# Edits to a nanobody against a Pasteurellaceae tetratricopeptide repeat protein

An arginine on one helix of this Pasteurellaceae tetratricopeptide repeat protein stood out at the binding site, since all three CDRs of the starting nanobody met it. Binding was never measured, and every structure and effect described here came from a prediction model.

Target sequence: MLELLFLLLPIAAAYGWYMGHRSAKKDQDDISNKLSRDYVAGVNFLLSNQTDKAVDLFLDMLQKQEVENEIESNSQFEAELTLGNLFRSRGEVDRALRIHQALDRSPHYSFEQKLLAKQQLAKDFMTIGFYDRAENLYIMLVDEPDFAENALQQLLVIYQKRKNGRMQLI

Starting nanobody: EVKLVESGGGLVQPGGSLRLSCAASGSTSSFALMGWYRQTPGKQRDLVADIRFYGFAHYGDSVKGRFTISRDNTKNTVYLQMNSLKPEDTAVYYCYGLKLFSDDYWGQGTQVTVSS

Computed backbone of the complex, before any changes:
């Protein structure tokens, strides 16, 4: 529940900013309303615990869109990031990895957006037990103030798993 | 061993069209991201276009509306349809691929020359 609220905060801010800029013309209002309705429908499915429907809606929304401007690109970043997180929560970690890796490597997104993607990619690797790859990503994240506390906590988890593995082998 | 093999480059007059293809050999798994970069001598490689496994594409600003990227996941192949070519599009075009658990893969490049 709280994780869904954190996913909603950036979206609510973008929605408010987006709606403020579109007060001028009906054509812009119509486009804004369509994008907001599809995304809000996906979020409503998540809030009602209908994850499968949310995944299907986000995937269909992303497959039909062509990126026309920066506002649409930023909104689609959030939808794509959320879709990857949902695949991980459903156990489809292979799909989550593909999405988060593509977001991390894309030249279209800001450094901060790539850090968000990198954090989720590290979490994907933790989920499937690929601790060496997760560690490499968390080491990069430790240097970033907004990500450092989580990265340090996860690095401690990785170290503890390695220590327990060595003791079991001995 | 994974190899990216480009084809379709060549010499074309301004306003003409070319279609680039890039096939991945040596792997049956799909790529998370496939795309095209281009490089002129003395400059960095610039993104031309890339495409997600689910079909979502991004384009560089200078090629929007003229170039179209597509992929066939069953063949591990990416295509770049280049229309309304300009002399500024002259470059070596590199295929790019991103696989899970791997570093980036690059093709050897194919020359595209737009000149009268």

Both chains were numbered sequentially, without an antibody numbering scheme. The arginine was target R98, contacted by binder S30, A32, F53 and L100. Each trial altered the template, the best design up to that point, and was compared with it.

## Trial 1: Y54S

Y54S in CDR2 was expected to reduce affinity sharply. The tyrosine had rested against target L59 and I99, with its backbone hydrogen-bonded to target Q63. The variant could not be placed reliably, perhaps because serine was too short to cover that surface.

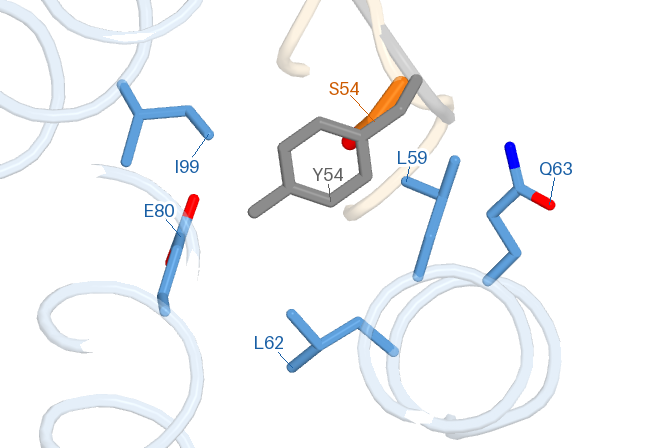
Y54S overlaid on the earlier pose near target L59, Q63 and I99, with the old side chain gray, the new one orange and target residues blue. Dashes in these pictures mark polar contacts in a single prediction; the discussion ignores those that don't recur across predictions.

## Trial 2: A57S

A57S in CDR2 left predicted affinity essentially unchanged. Neither alanine nor serine touched the target consistently. Binder L33 gained a contact with target A102, but the edit was not retained.

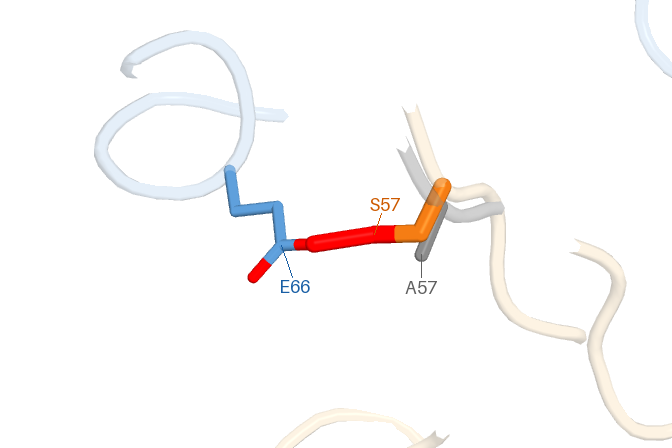
A57S beside target E66.

## Trial 3: A57T

With A57T, the modelled interface improved, and the variant became the template. Where alanine had made no lasting contact, threonine grazed target Q65 and Q76. Such light contact hardly explained the gain, although the branched side chain may have steadied CDR2.

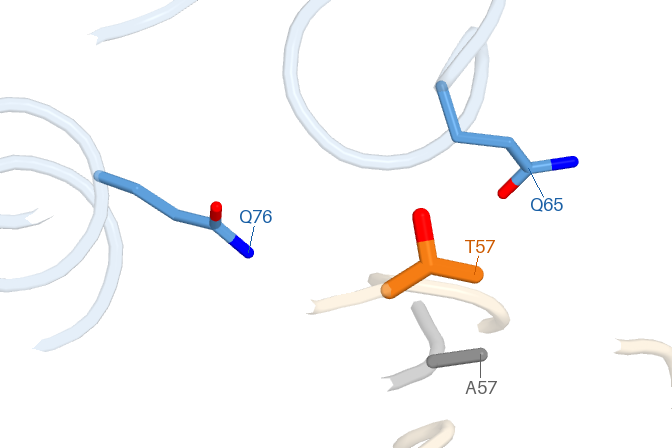
A57T beside target Q65 and Q76.

## Trial 4: F53S and F56M

The CDR2 pair F53S and F56M ranked far worse. Binder F53 had lain against target R98, and F56 among target L59, L62, Q63, E80 and L83. The variant's position was uncertain. Losing either ring could have loosened the packing, but their effects were not separated.

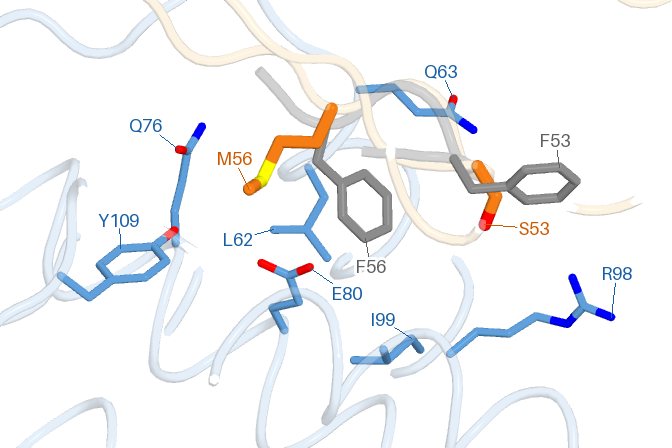
F53S and F56M with target L62, Q63, E80 and R98.

## Trial 5: Y54F and H58N

When Y54F and H58N were combined in CDR2, the modelled interface deteriorated severely. Binder Y54 had contacted target L59, Q63, R95 and I99, while H58 had touched and hydrogen-bonded to target H108. A hydroxyl and an imidazole ring disappeared together, and no dependable pose remained to distinguish their roles.

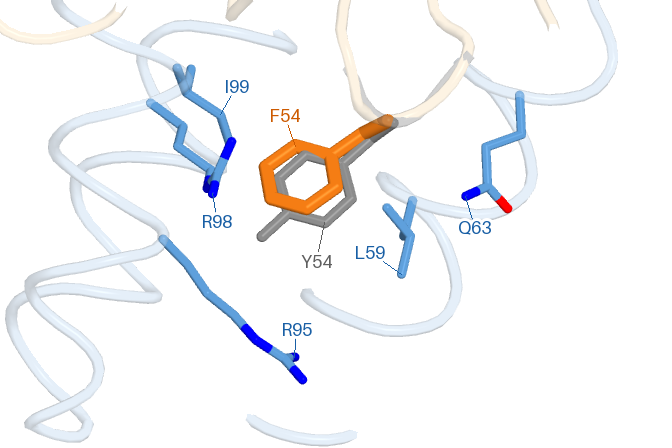
Y54F overlaid on the earlier pose near target L59, R95 and I99.

## Trial 6: H58N

H58N alone was predicted to bind more weakly. Asparagine preserved the contacts with target H108 and added a hydrogen bond to target Y109, so the contacts did not account for the decline. The loss was smaller than in trial 5, suggesting that Y54F had contributed there.

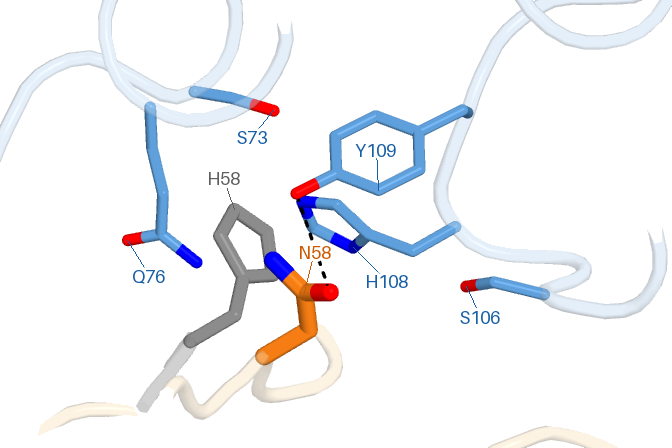
H58N near target Q76, H108 and Y109.

## Trial 7: R52Y

The predicted effect of R52Y in CDR2 was strongly negative. Arginine had formed a salt bridge with target E80, whereas the tyrosine variant found no convincing placement. A rigid, bulky ring may have been unable to present a hydrogen-bond donor to that carboxylate.

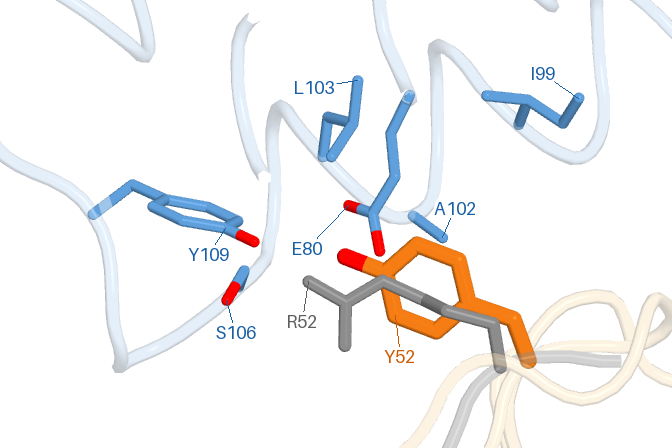
R52Y near target E80, A102 and S106.

## Trial 8: F101L

F101L in CDR3 was expected to enhance affinity and was carried forward. Like phenylalanine, leucine nestled against target L97 and F125 and made a backbone hydrogen bond to target Q101. Packing against target R133 gave way to a backbone hydrogen bond, and binder S30 regained its bond to target R98. The smaller hydrophobic side chain may have let the loop seat more closely.

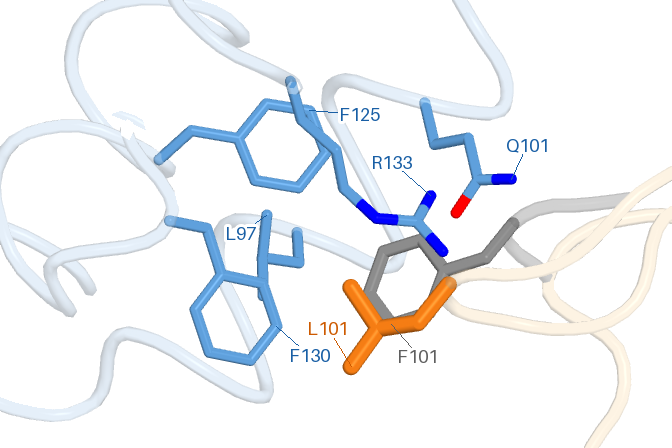
F101L among target L97, Q101, F125 and R133.

## Trial 9: R52N and Y54E

The variant carrying R52N and Y54E ranked better and became the template. At binder position 52, a hydrogen bond replaced the salt bridge to target E80, and contacts with target A102 and S106 were lost, although binder L33 now touched A102.

Binder E54 gave up the tyrosine's packing on target L59 and R98 but kept its contacts with target Q63 and I99, and it formed a salt bridge with target R95. Glutamate plausibly offered both the reach that serine lacked and a polar tip, absent from phenylalanine, suited to R95. Neither edit was tested alone, so the gain belonged to the pair.

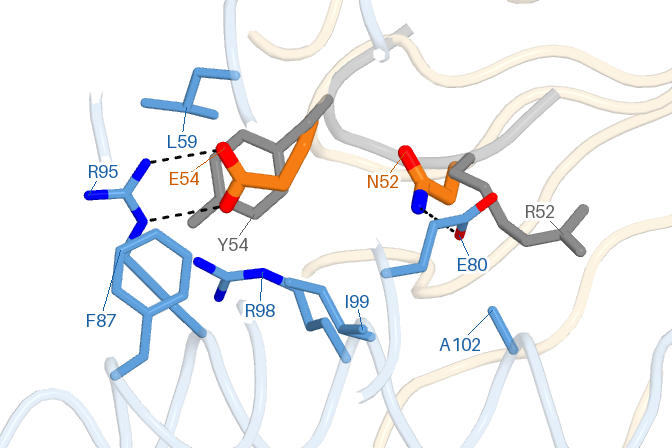
R52N and Y54E near target E80, R95 and I99.

## Trial 10: D50L

With D50L in CDR2, the nanobody was predicted to bind much more weakly. Aspartate had only skimmed target S106 and P107, and the variant had no trustworthy pose. Those slight contacts left the loss unexplained, though D50 may have supported the loop's shape.

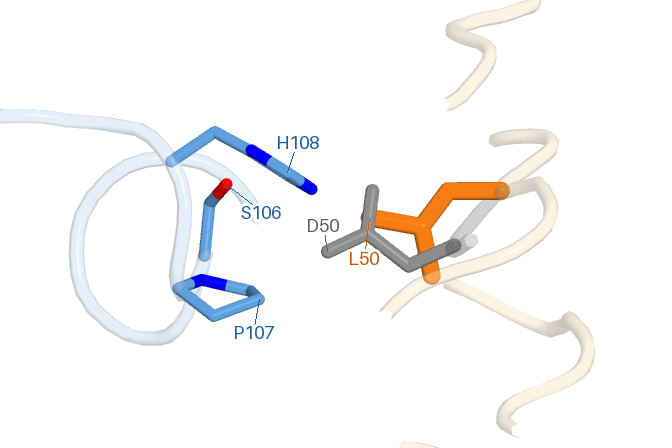
D50L beside target S106, P107 and H108.

## Trial 11: H58N

On the updated template, H58N ranked far worse. Histidine had by then been packing against target Q76, H108 and Y109 and hydrogen-bonding to Q76 and Y109. The variant docked differently, with N58 touching target S48 and bonding to target Q50. The ring's combination of flat surface and polar atoms may have helped hold the original orientation.

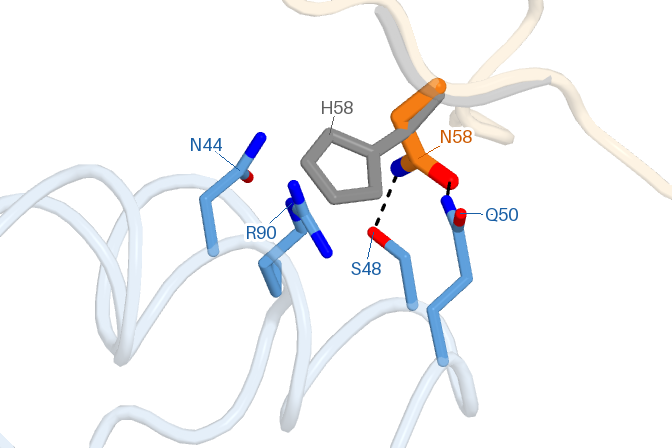
H58N near target S48 and Q50, with the old binder overlaid on the new pose.

## Trial 12: L100V

L100V in CDR3 was expected to reduce affinity greatly. Leucine had lain against target L97 and R98. In a shifted pose, valine merely brushed target S36, E78 and T82, and binder L101 lost its backbone bond to target Q101. The shorter side chain probably could not fill the same space.

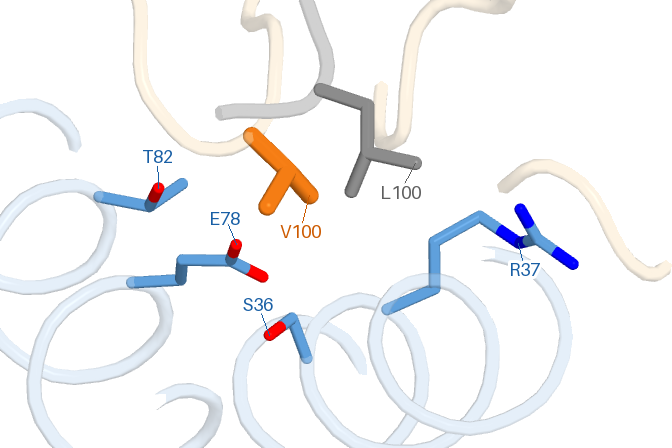
L100V near target S36, E78 and T82, with the old binder overlaid on the new pose.

## Trial 13: E54Y and H58N

For E54Y with H58N, the predicted effect was heavily negative. The edits removed the charge paired with target R95 and the ring beside target Q76, H108 and Y109, leaving the binder's placement unresolved. Because H58N alone had already caused a large loss, the cost of restoring tyrosine remained unknown.

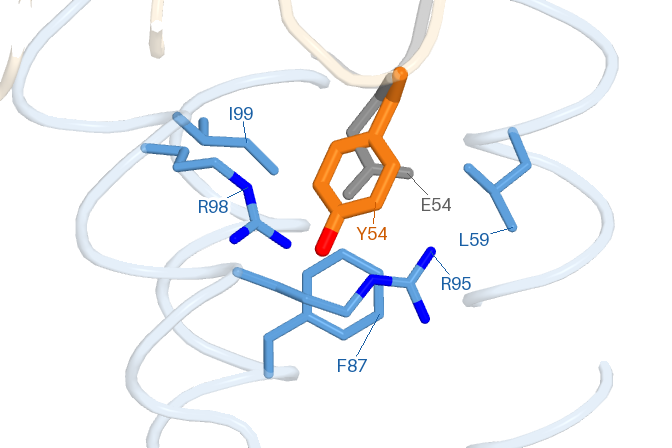
E54Y overlaid on the earlier pose near target R95, R98 and I99.

## Trial 14: D50L and H58N

Combining D50L with H58N made the modelled interface deteriorate drastically. Both binder residues had bordered the target loop from S106 to Y109, and no credible pose emerged. Each edit had been damaging alone, and neither compensated for the other.

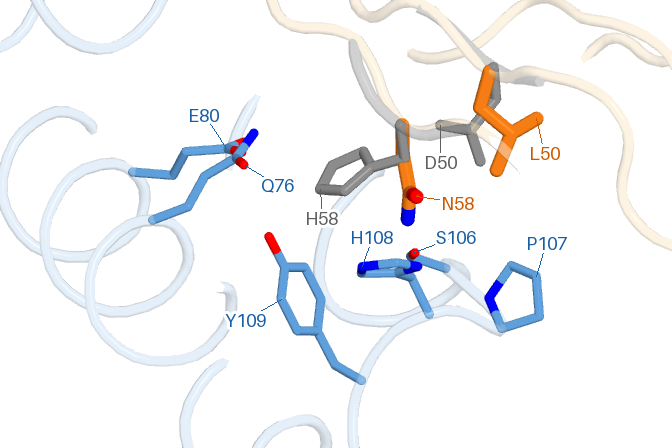
D50L and H58N overlaid on the earlier pose near target Q76, P107, H108 and Y109.

## Trial 15: A32P and S102T

A32P in CDR1 with S102T in CDR3 ranked much worse. Binder A32 had sat against target R98, while S102 had only grazed target Q101. The variant could not be positioned with confidence. Proline may have distorted CDR1, but a contribution from threonine could not be excluded.

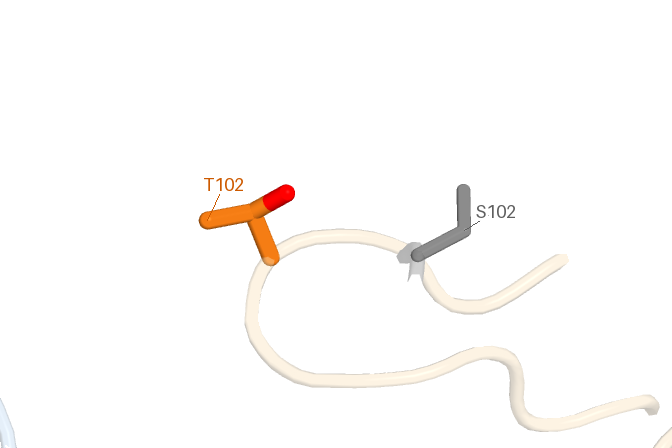
S102T overlaid on the earlier pose, with no target residue close enough to be drawn.

## Trial 16: H58N and K99L

H58N together with K99L in CDR3 was predicted to bind far more weakly. As in trial 11, the pose changed, and binder N58 met target S48 and Q50 instead of Q76, H108 and Y109. The backbone bond from binder K99 to target Q101 vanished, and L99 lightly touched target T82. H58N alone could have accounted for this.

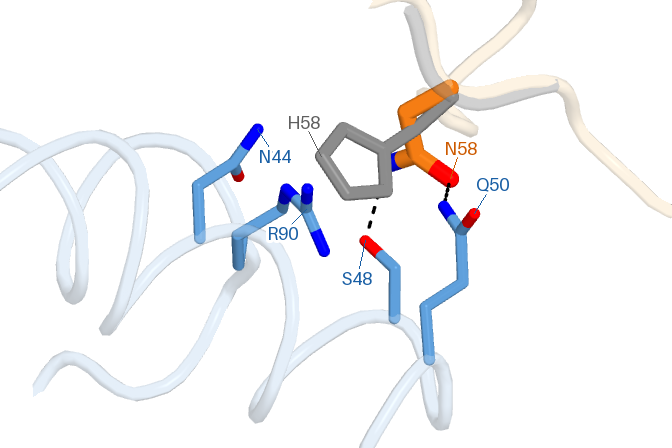
H58N near target S48 and Q50, with the old binder superimposed on the new pose.

## The resulting design and the target's preferences

The best design came from trial 9 and carried R52N, Y54E, A57T and F101L. It ranked far better than the start, with a confidently predicted interface.

Final nanobody: EVKLVESGGGLVQPGGSLRLSCAASGSTSSFALMGWYRQTPGKQRDLVADINFEGFTHYGDSVKGRFTISRDNTKNTVYLQMNSLKPEDTAVYYCYGLKLLSDDYWGQGTQVTVSS

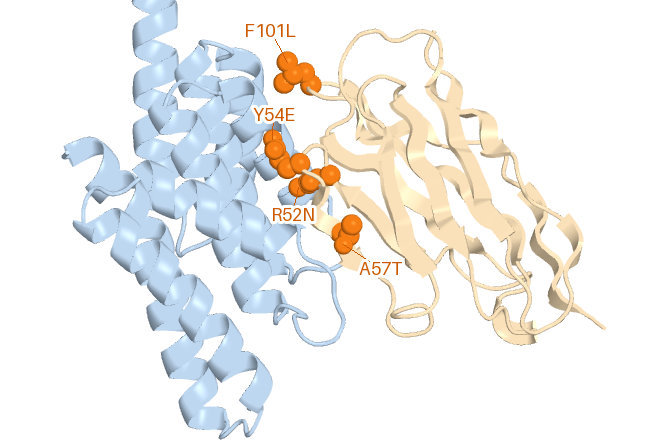
The whole final complex, with the target pale blue, the binder pale orange and the changed side chains as orange spheres.

The predictions favored hydrophobic packing bordered by polar contacts. In CDR3, leucine suited both position 100, against target L97 and R98, and position 101, against target L97 and F125. Backbone bonds to target Q101 and R133 and a salt bridge from binder D104 to target R105 accompanied this packing.

In CDR2, the favored design kept F53 against target R98 and F56 against target L59, L62 and L83. It paired a hydrogen-bond donor, N52, for target E80 with an acidic E54 for target R95. Binder T57 made a backbone bond to target Q76, and histidine at 58 engaged target Q76, H108 and Y109.

The predictions argued against serine at binder position 54, tyrosine at 52, leucine at 50, asparagine at 58 and valine at 100. F53S with F56M and A32P with S102T were disfavored as pairs. Even D50, which scarcely reached the target, appeared worth preserving.